# A nanobody interface with bacterial type 2 mannose-6-phosphate isomerase

The starting design, a 122-residue nanobody, sat against strands and loops of bacterial type 2 mannose-6-phosphate isomerase, using its framework and all three complementarity-determining regions (CDRs). Every structure and outcome described here was predicted, not measured.

Target sequence: MPKIENKPWGTFENILDETYCKVKRIIIKPGERPSYQYHYKRSEHWIIVSGSAKVTLEGEEKEFSVGDYIYIPLKAKHRVENIGKNDLIFIEIQTGQYFGEDDIVRVSNDYV

Starting design: QVQLVESGGGLVQAGGSLRLSCAASGSISSKFNMGWYRQAPGKQRELVAVILSNGIIDYADSVEGRSTISSDNAKNTVYLQLSSLKPEDTAVYYCNALKFAGEESDGEADYWGQGTQVTVSS

A model of the two together, with the target as the first chain:
């Protein structure tokens, strides 16, 4: 059964969910961005596969395009924003000790 | 639905302490990440402290060592103890409950209280 989760900014889908890793496909609508957030027990590896992104990592902003790789360390505050006119799509590989959705601290969020 | 009511704010001199309380209308154990945020005039709402449903506690750098978050699940109440208060801590403090996704139709949802004012005089 597909595990697509609908959010105000777009969607995510769990593609692989194992004890050793979790993999998500994340789709962000033009101009939208998820919360500025961090995780205690997991790191994240992002590959941009479509669109254009602005990524904030510990306060530093950089722009990324198709094929770029972004590493999100444990406890690193991060946010991705779709700065293009089409959907932003990236693959997120989670590694670490625990991949539950409750391992999230939201520093700030546009959707209150 | 959960409703949150903050209390314990007020005027305090620099160096002083306050304990903020957040009373929830229903059970908050194991279903919610609970947090305290604050918003100073002209600034964005920022994290102060969080207690995750799995028991992890964390603090913003600006208050680490000067704050303690705790919960009393029997009373459905979360506390924020602030000490060594500075004028920079002046803000409205908000309680937050984040419900994370399950099998139900809801997905993630945020619940916020109306806030309690903390004013630190020099």
């Amino acid at each position: 059964m597909p595990k697509i989760e609908n959010k105000p900014w777009g969607t995510f889908e769990n593609i692989l969910d194992e004890t050793y890793c979790k993999v998500k496909r994340i789709i962000i609508k033009p101009g939208e961005r998820p919360s500025y957030q961090y995780h205690y027990k997991r790191s994240e590896h992002w590959i941009i596969v479509s669109g254009s992104a602005k990524v904030t990592l510990e306060g530093e902003e950089k722009e990324f395009s198709v094929g770029d790789y972004i590493y999100i360390p444990l406890k690193a505050k991060h946010r991705v924003e779709n700065i293009g006119k089409n959907d932003l799509i990236f693959i997120e590989i989670q590694t670490g000790q625990y991949f539950g959705e409750d391992d999230i601290v939201r520093v700030s969020n546009d959707y209150v | 639905q959960v409703q949150l009511v903050e209390s314990g704010g007020g005027l305090v001199q620099a160096g002083g302490s306050l304990r903020l309380s957040c009373a929830a209308s229903g059970s908050i154990s194991s279903k919610f990440n609970m947090g305290w945020y604050r918003q100073a005039p002209g600034k964005q709402r920022e994290l102060v402290a969080v207690i995750l449903s799995n028991g992890i506690i964390d603090y913003a750098d600006s208050v680490e060592g000067r704050s303690t978050i705790s919960s009393d699940n029997a009373k459905n109440t979360v506390y924020l103890q602030l000490s060594s208060l500075k004028p920079e801590d002046t803000a409205v403090y908000y309680c937050n409950a984040l419900k994370f996704a399950g099998e139900e139709s809801d997905g993630e949802a945020d619940y916020w209280g109306q806030g309690t004012q903390v004013t630190v005089s020099s």

Numbering is sequential along each chain. Binder L47, V50 and L52 gathered around target V105, while binder N33 and Y37 hydrogen-bonded to the nearby target backbone. CDR2 also reached target Y38, Y40, K41 and D102, and CDR3 met target K7, D102 and R106. Each step modified the best design so far and was compared with it.

## CDR2 and its neighbouring loops

Step 1 made D58E/E108I. D58 had hydrogen-bonded to target Y38 and rested against Y38 and Y40, while E108 formed salt bridges with target K7 and R106. With these replacements, predicted affinity fell sharply. No reliable pose emerged, although isoleucine could not have preserved the salt bridges.

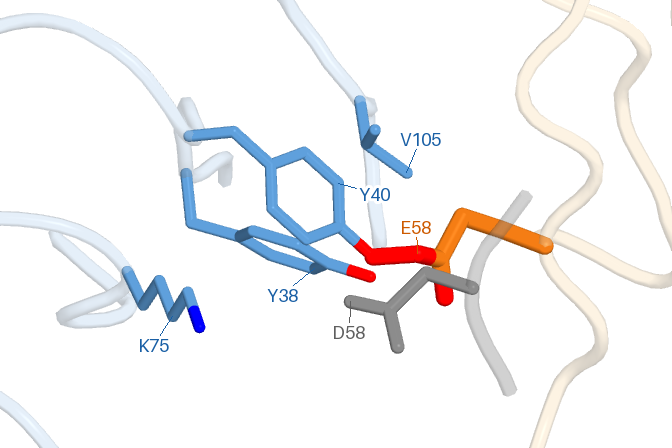
D58E beside target Y38, Y40, K75 and V105, with the old side chain gray, the new one orange and target residues blue. Only one of the repeated predictions is pictured each time, with dashes for its possible hydrogen bonds; the description keeps to bonds found in a majority of the models.

Step 2 made I57M/F100H. I57 had grazed target Y40, and F100 had lain against target D102. The computed verdict was reduced binding. The binder's placement was too uncertain to implicate either replacement.

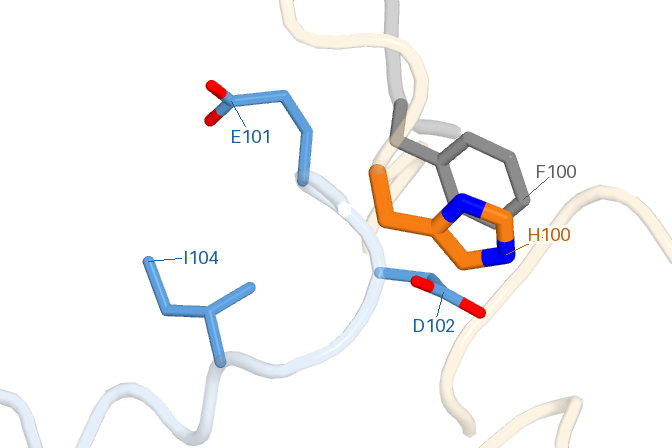
F100H with target E101, D102 and I104.

Step 3 made N54S, where asparagine had lightly touched target Y98 and D102. As modelled, this was a large gain for binding, and it was carried forward. The pose shifted, and serine just reached target K41. A smaller side chain may have let the binder settle better, since that faint contact alone explained little.

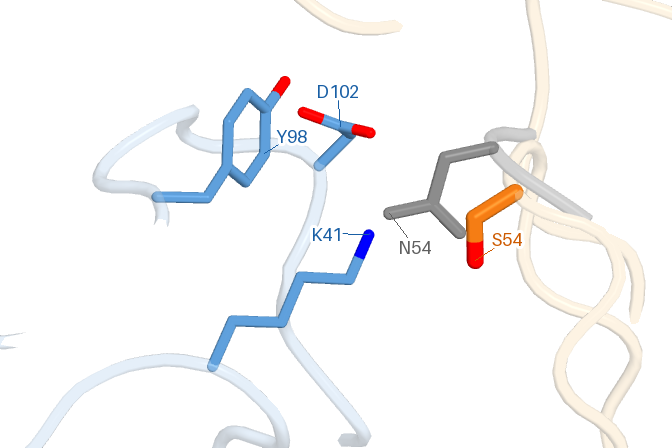
N54S with target K41, Y98 and D102.

Step 4 made I56Y, replacing a side chain resting on target Y40. The predicted effect on binding was an impairment. Tyrosine lay against both target Y40 and K41, so lost contact did not explain the result.

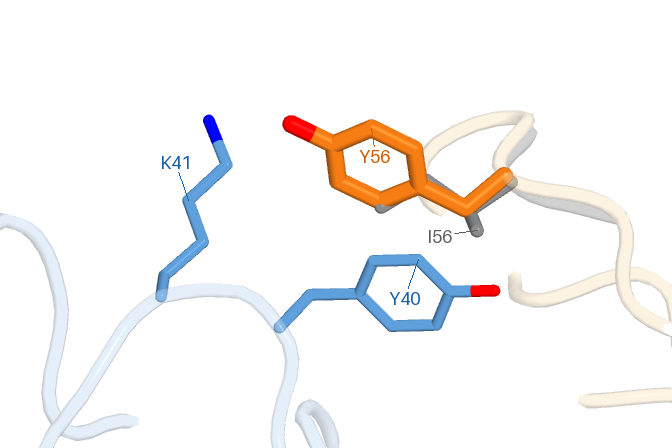
I56Y with target Y40 and K41.

Step 5 made I57V, shortening a residue that skimmed target Y40. This binder was predicted to hold the target more loosely. Valine kept the same marginal contact, suggesting an indirect effect, perhaps on the support of CDR2.

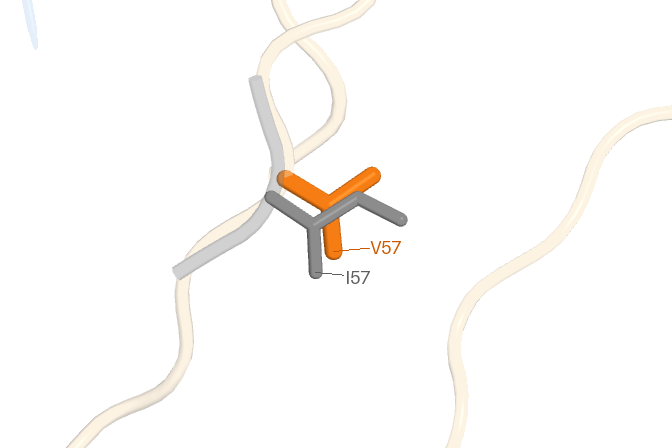
I57V, with no target residue near enough to draw.

Step 6 made N33Q/S105F. N33, in CDR1, had hydrogen-bonded to the backbone of target D102 and I104; S105, in CDR3, had no stable partner. For this variant, computed affinity dropped steeply. Glutamine retained only the bond to I104, and phenylalanine met target E101. The longer amide may have fitted the backbone poorly, though its effect was not isolated.

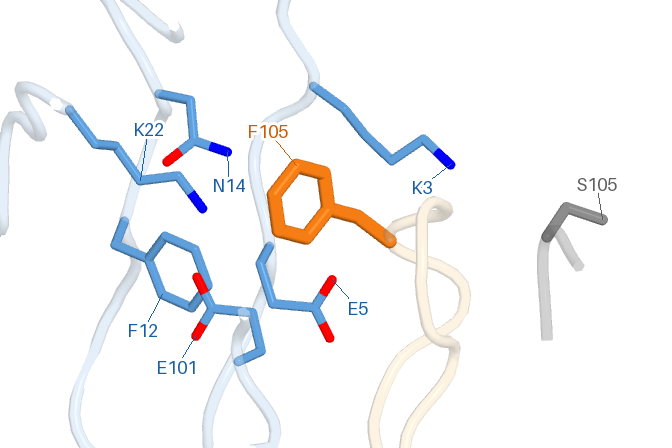
S105F near target K3, E5, K22 and E101, with the old binder laid onto the new pose.

Step 7 made S54Y/F100D. S54 had brushed target K41, and F100 had covered target E101, D102 and I104. When the pair was introduced, predicted affinity fell. Tyrosine contacted target K41 and D103, hydrogen-bonding to the latter, while aspartate sat against target D102. Repulsion between these acids may have outweighed the added contacts.

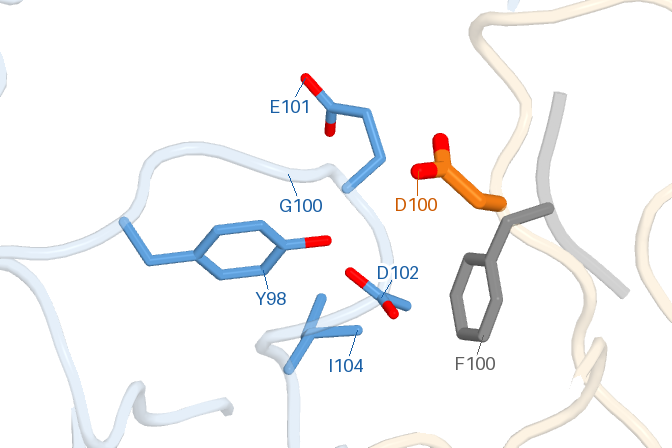
F100D with target Y98, E101, D102 and I104.

Step 8 made F100H/S105I in CDR3, changing the ring over target E101, D102 and I104 and a serine without lasting contact. The modelled verdict was greatly reduced binding. No dependable pose was obtained, leaving the cause unresolved.

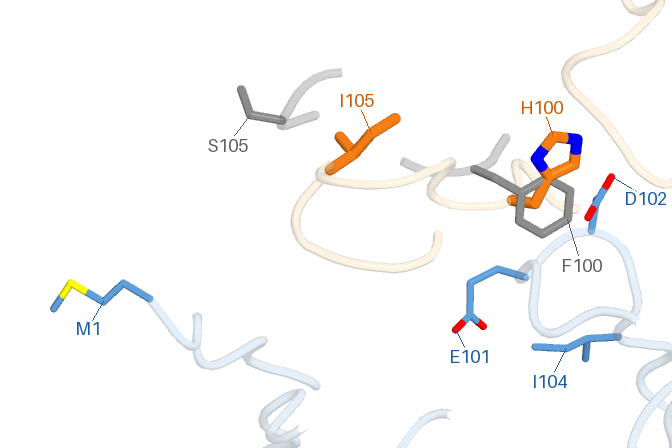
F100H/S105I with target M1, E101, D102 and I104.

Step 9 made V50I/S53R in CDR2. V50 had touched target V105, and S53 had hydrogen-bonded to target D102. By the prediction, this was a gain for binding, and both replacements were kept. Isoleucine stayed on V105, arginine lay along D102 in a salt bridge, and binder D61 gained a salt bridge to target K77. Charge pairing and fuller hydrophobic packing could each have contributed.

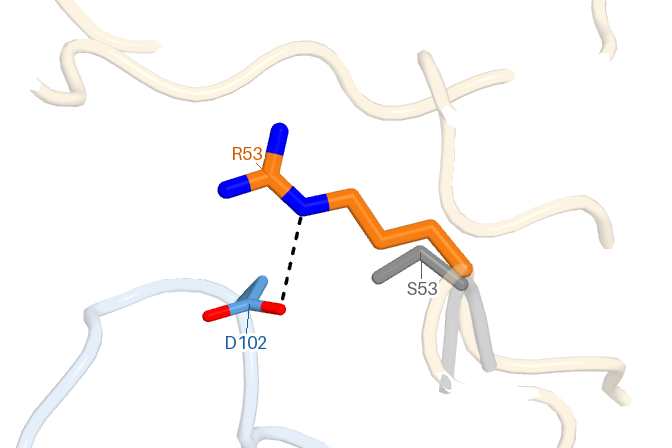
S53R with target D102.

## CDR3 and the surrounding contacts

Step 10 made I57M/F100K. I57 had been at the edge of target Y40, and F100 against target E101, D102 and I104. The expected effect on binding was severe impairment. The complex could not be modelled confidently, so nothing showed that lysine paired with the nearby acids.

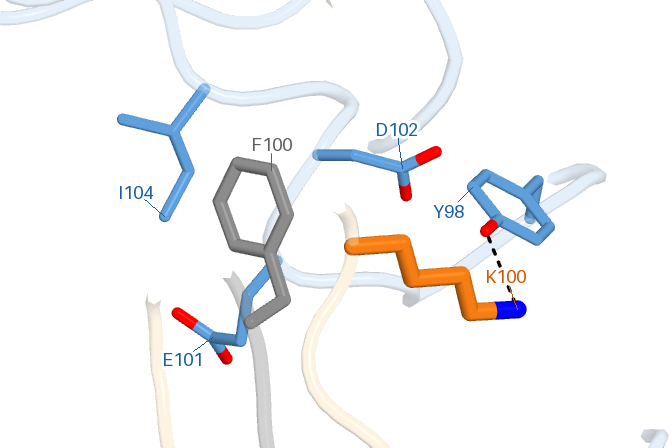
F100K with target Y98, E101, D102 and I104.

Step 11 made A109Y at a position without persistent target contact. This binder was predicted to bind about as tightly as the best design so far and was not adopted. Tyrosine also found no steady partner, which probably explained the tolerance.

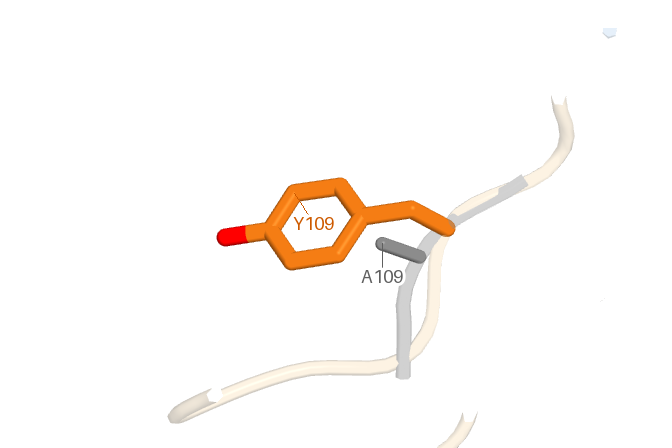
A109Y, with no target residue within drawing range.

Step 12 made N33A/E108R. N33 had bonded to the backbone of target D102 and I104, and E108 had paired with target K7 and R106. For this variant, predicted affinity fell heavily. The pose was unreliable, but alanine lacked a hydrogen-bonding side chain, and arginine would have brought positive charge to a basic patch.

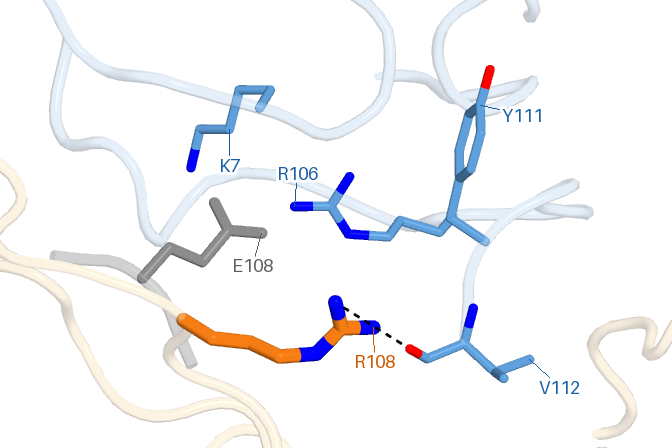
E108R with target K7, R106, Y111 and V112.

Step 13 made F100R/E108Y, altering the residues that covered target E101, D102 and I104 and bridged target K7 and R106, respectively. With both in place, computed affinity declined sharply. Arginine touched target G100 and D102, and tyrosine touched target E101 and R106. Among other rearrangements, binder D106 paired with target K22, and binder N33 lost its bond to target I104. The new contacts apparently could not make up for the original ring and salt bridges.

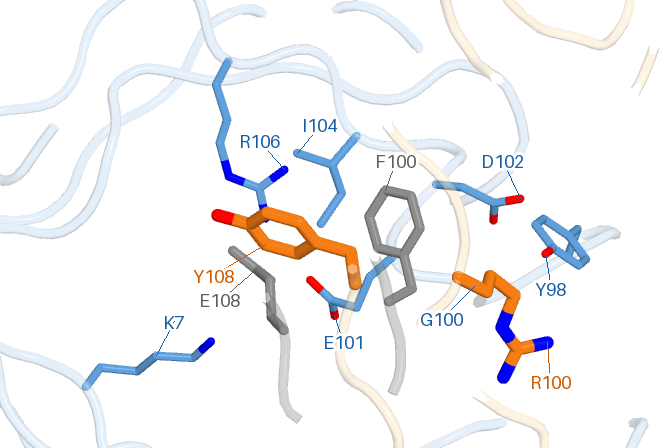
F100R/E108Y with target K7, G100, E101, D102 and R106.

Step 14 made I50V/E108F. I50 had rested on target V105, and E108 had bridged target K7 and R106. The predicted verdict was much weaker binding. Valine still met V105, while phenylalanine leaned on R106. Binder N33 and F100 lost contacts with target I104, although binder D110 gained a salt bridge to target R106. Losing the glutamate was a plausible cause, confounded by the reversion at position 50.

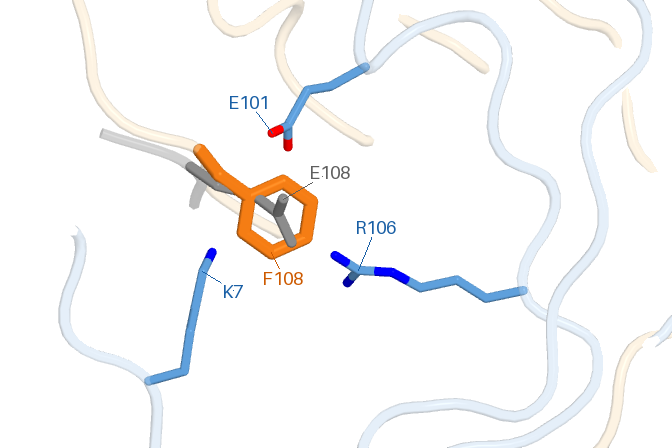
E108F with target K7, E101 and R106.

Step 15 made L98F/G107R. L98 had faint contact with target I104 and R106, as did G107 with target E5. As computed, this was a large loss for binding. No trustworthy placement resulted; added bulk or the loss of glycine's flexibility may have disturbed CDR3.

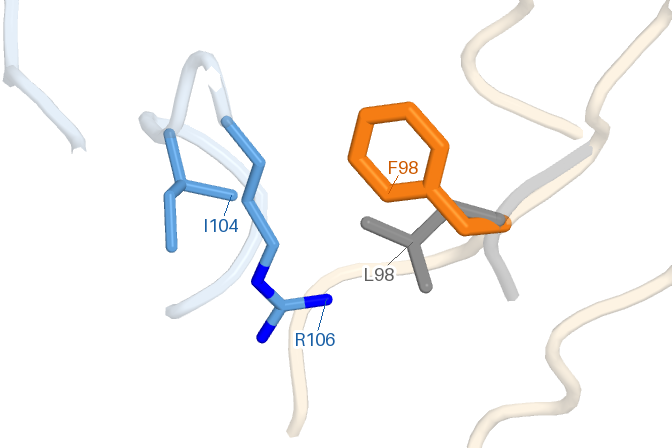
L98F near target I104 and R106, with the variant laid onto the earlier design's pose.

## The flanks of CDR2, together with CDR3

Step 16 made D58S/A109Y. D58 had hydrogen-bonded to target Y38 and Y40 and lain against Y40, whereas A109 had no regular partner. The predicted effect on binding was an improvement, and both replacements were retained. Serine preserved the hydrogen bonds and fitted against both rings, and binder L47 gained contact with target V105. Binder Y109 remained unengaged. Because A109Y alone had been neutral, D58S probably supplied the benefit, perhaps because a small, uncharged hydroxyl was easier to bury than a carboxylate.

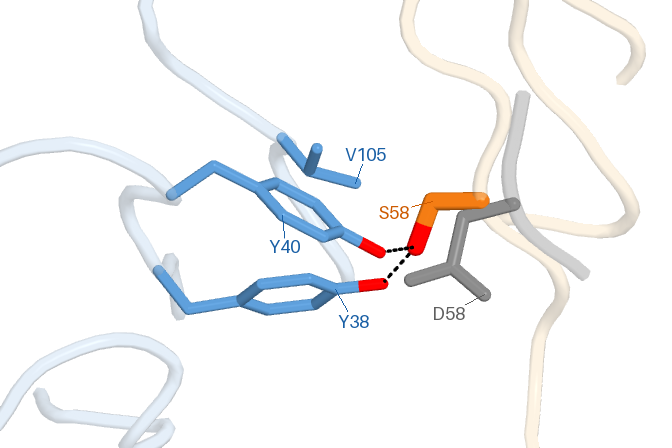
D58S with target Y38, Y40 and V105.

Step 17 made S58N/E108R, replacing the partner of target Y38 and Y40 and that of target K7 and R106. This binder was expected to bind far more loosely. In a different pose, asparagine touched Y40 without the hydrogen bonds, and arginine made no sustained contact. Charge reversal, a poorer fit at the tyrosines or both may have displaced the binder.

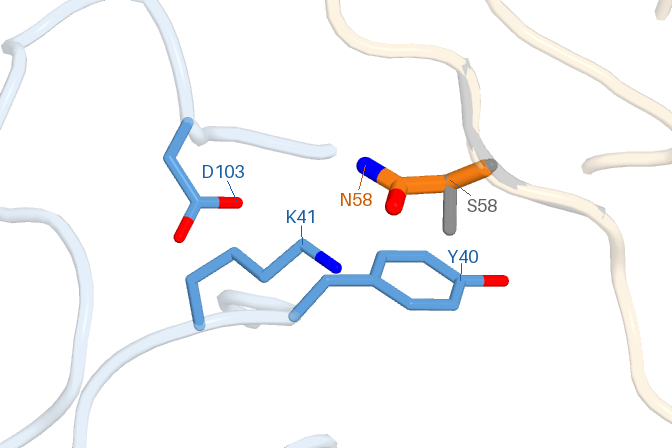
S58N near target Y40, K41 and D103, with the old binder laid onto the new pose.

Step 18 made L52F/D106E. L52 had skirted target D102 through V105, and the backbone of binder D106 had hydrogen-bonded to target K3. For this variant, modelled affinity fell steeply. Phenylalanine pressed against target Y40, D102, D103 and V105, while glutamate had no stable partner. The pose shifted, and CDR2 gained backbone hydrogen bonds to target D102, but binder Y37, Q44 and L47 lost their bonds to target R106, D110 and V107, respectively. The larger ring may have levered the framework away.

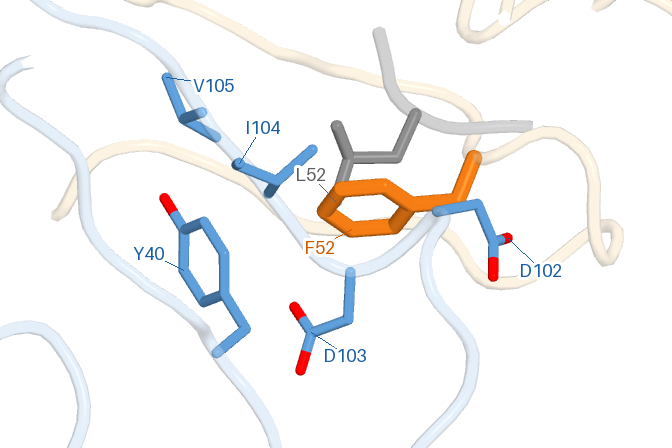
L52F with target Y40, D102, D103, I104 and V105.

## The whole interface

The best design overall came from step 16 and carried V50I/S53R/N54S/D58S/A109Y. It was predicted to bind far better than the start, with a confidently modelled interface.

Final design: QVQLVESGGGLVQAGGSLRLSCAASGSISSKFNMGWYRQAPGKQRELVAIILRSGIISYADSVEGRSTISSDNAKNTVYLQLSSLKPEDTAVYYCNALKFAGEESDGEYDYWGQGTQVTVSS

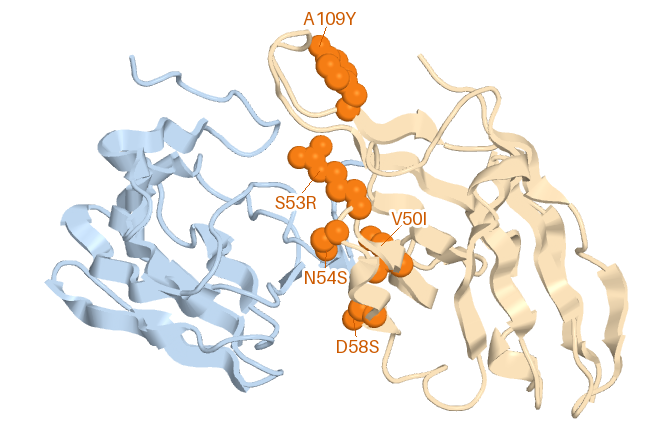
The final complex, with the target pale blue, the binder pale orange and side chains that differ from the start as orange spheres.

The predictions favored a binder that followed the target segment from D102 to V107. Binder N33, Y37 and L47 hydrogen-bonded to its backbone, and aliphatic L47 and I50 covered target V105. At target Y38 and Y40, the preferred binder residues were a small hydroxyl-bearing serine at 58 and isoleucine at 56, with serine nearby at 54. Complementary charges surrounded this core: binder R53 with target D102, binder D61 with target K77, and binder E108 with target K7 and R106. Binder F100 supplied an aromatic face against target E101 and D102.

The predictions argued against replacing binder N33, F100 or E108, although these were only ever changed alongside another residue. They also disfavored tyrosine at 56, valine at 57 and, less certainly, added bulk at 52 or 98. Extra contacts brought no predicted benefit when they came at the expense of the framework's hydrogen bonds or the salt bridges of E108.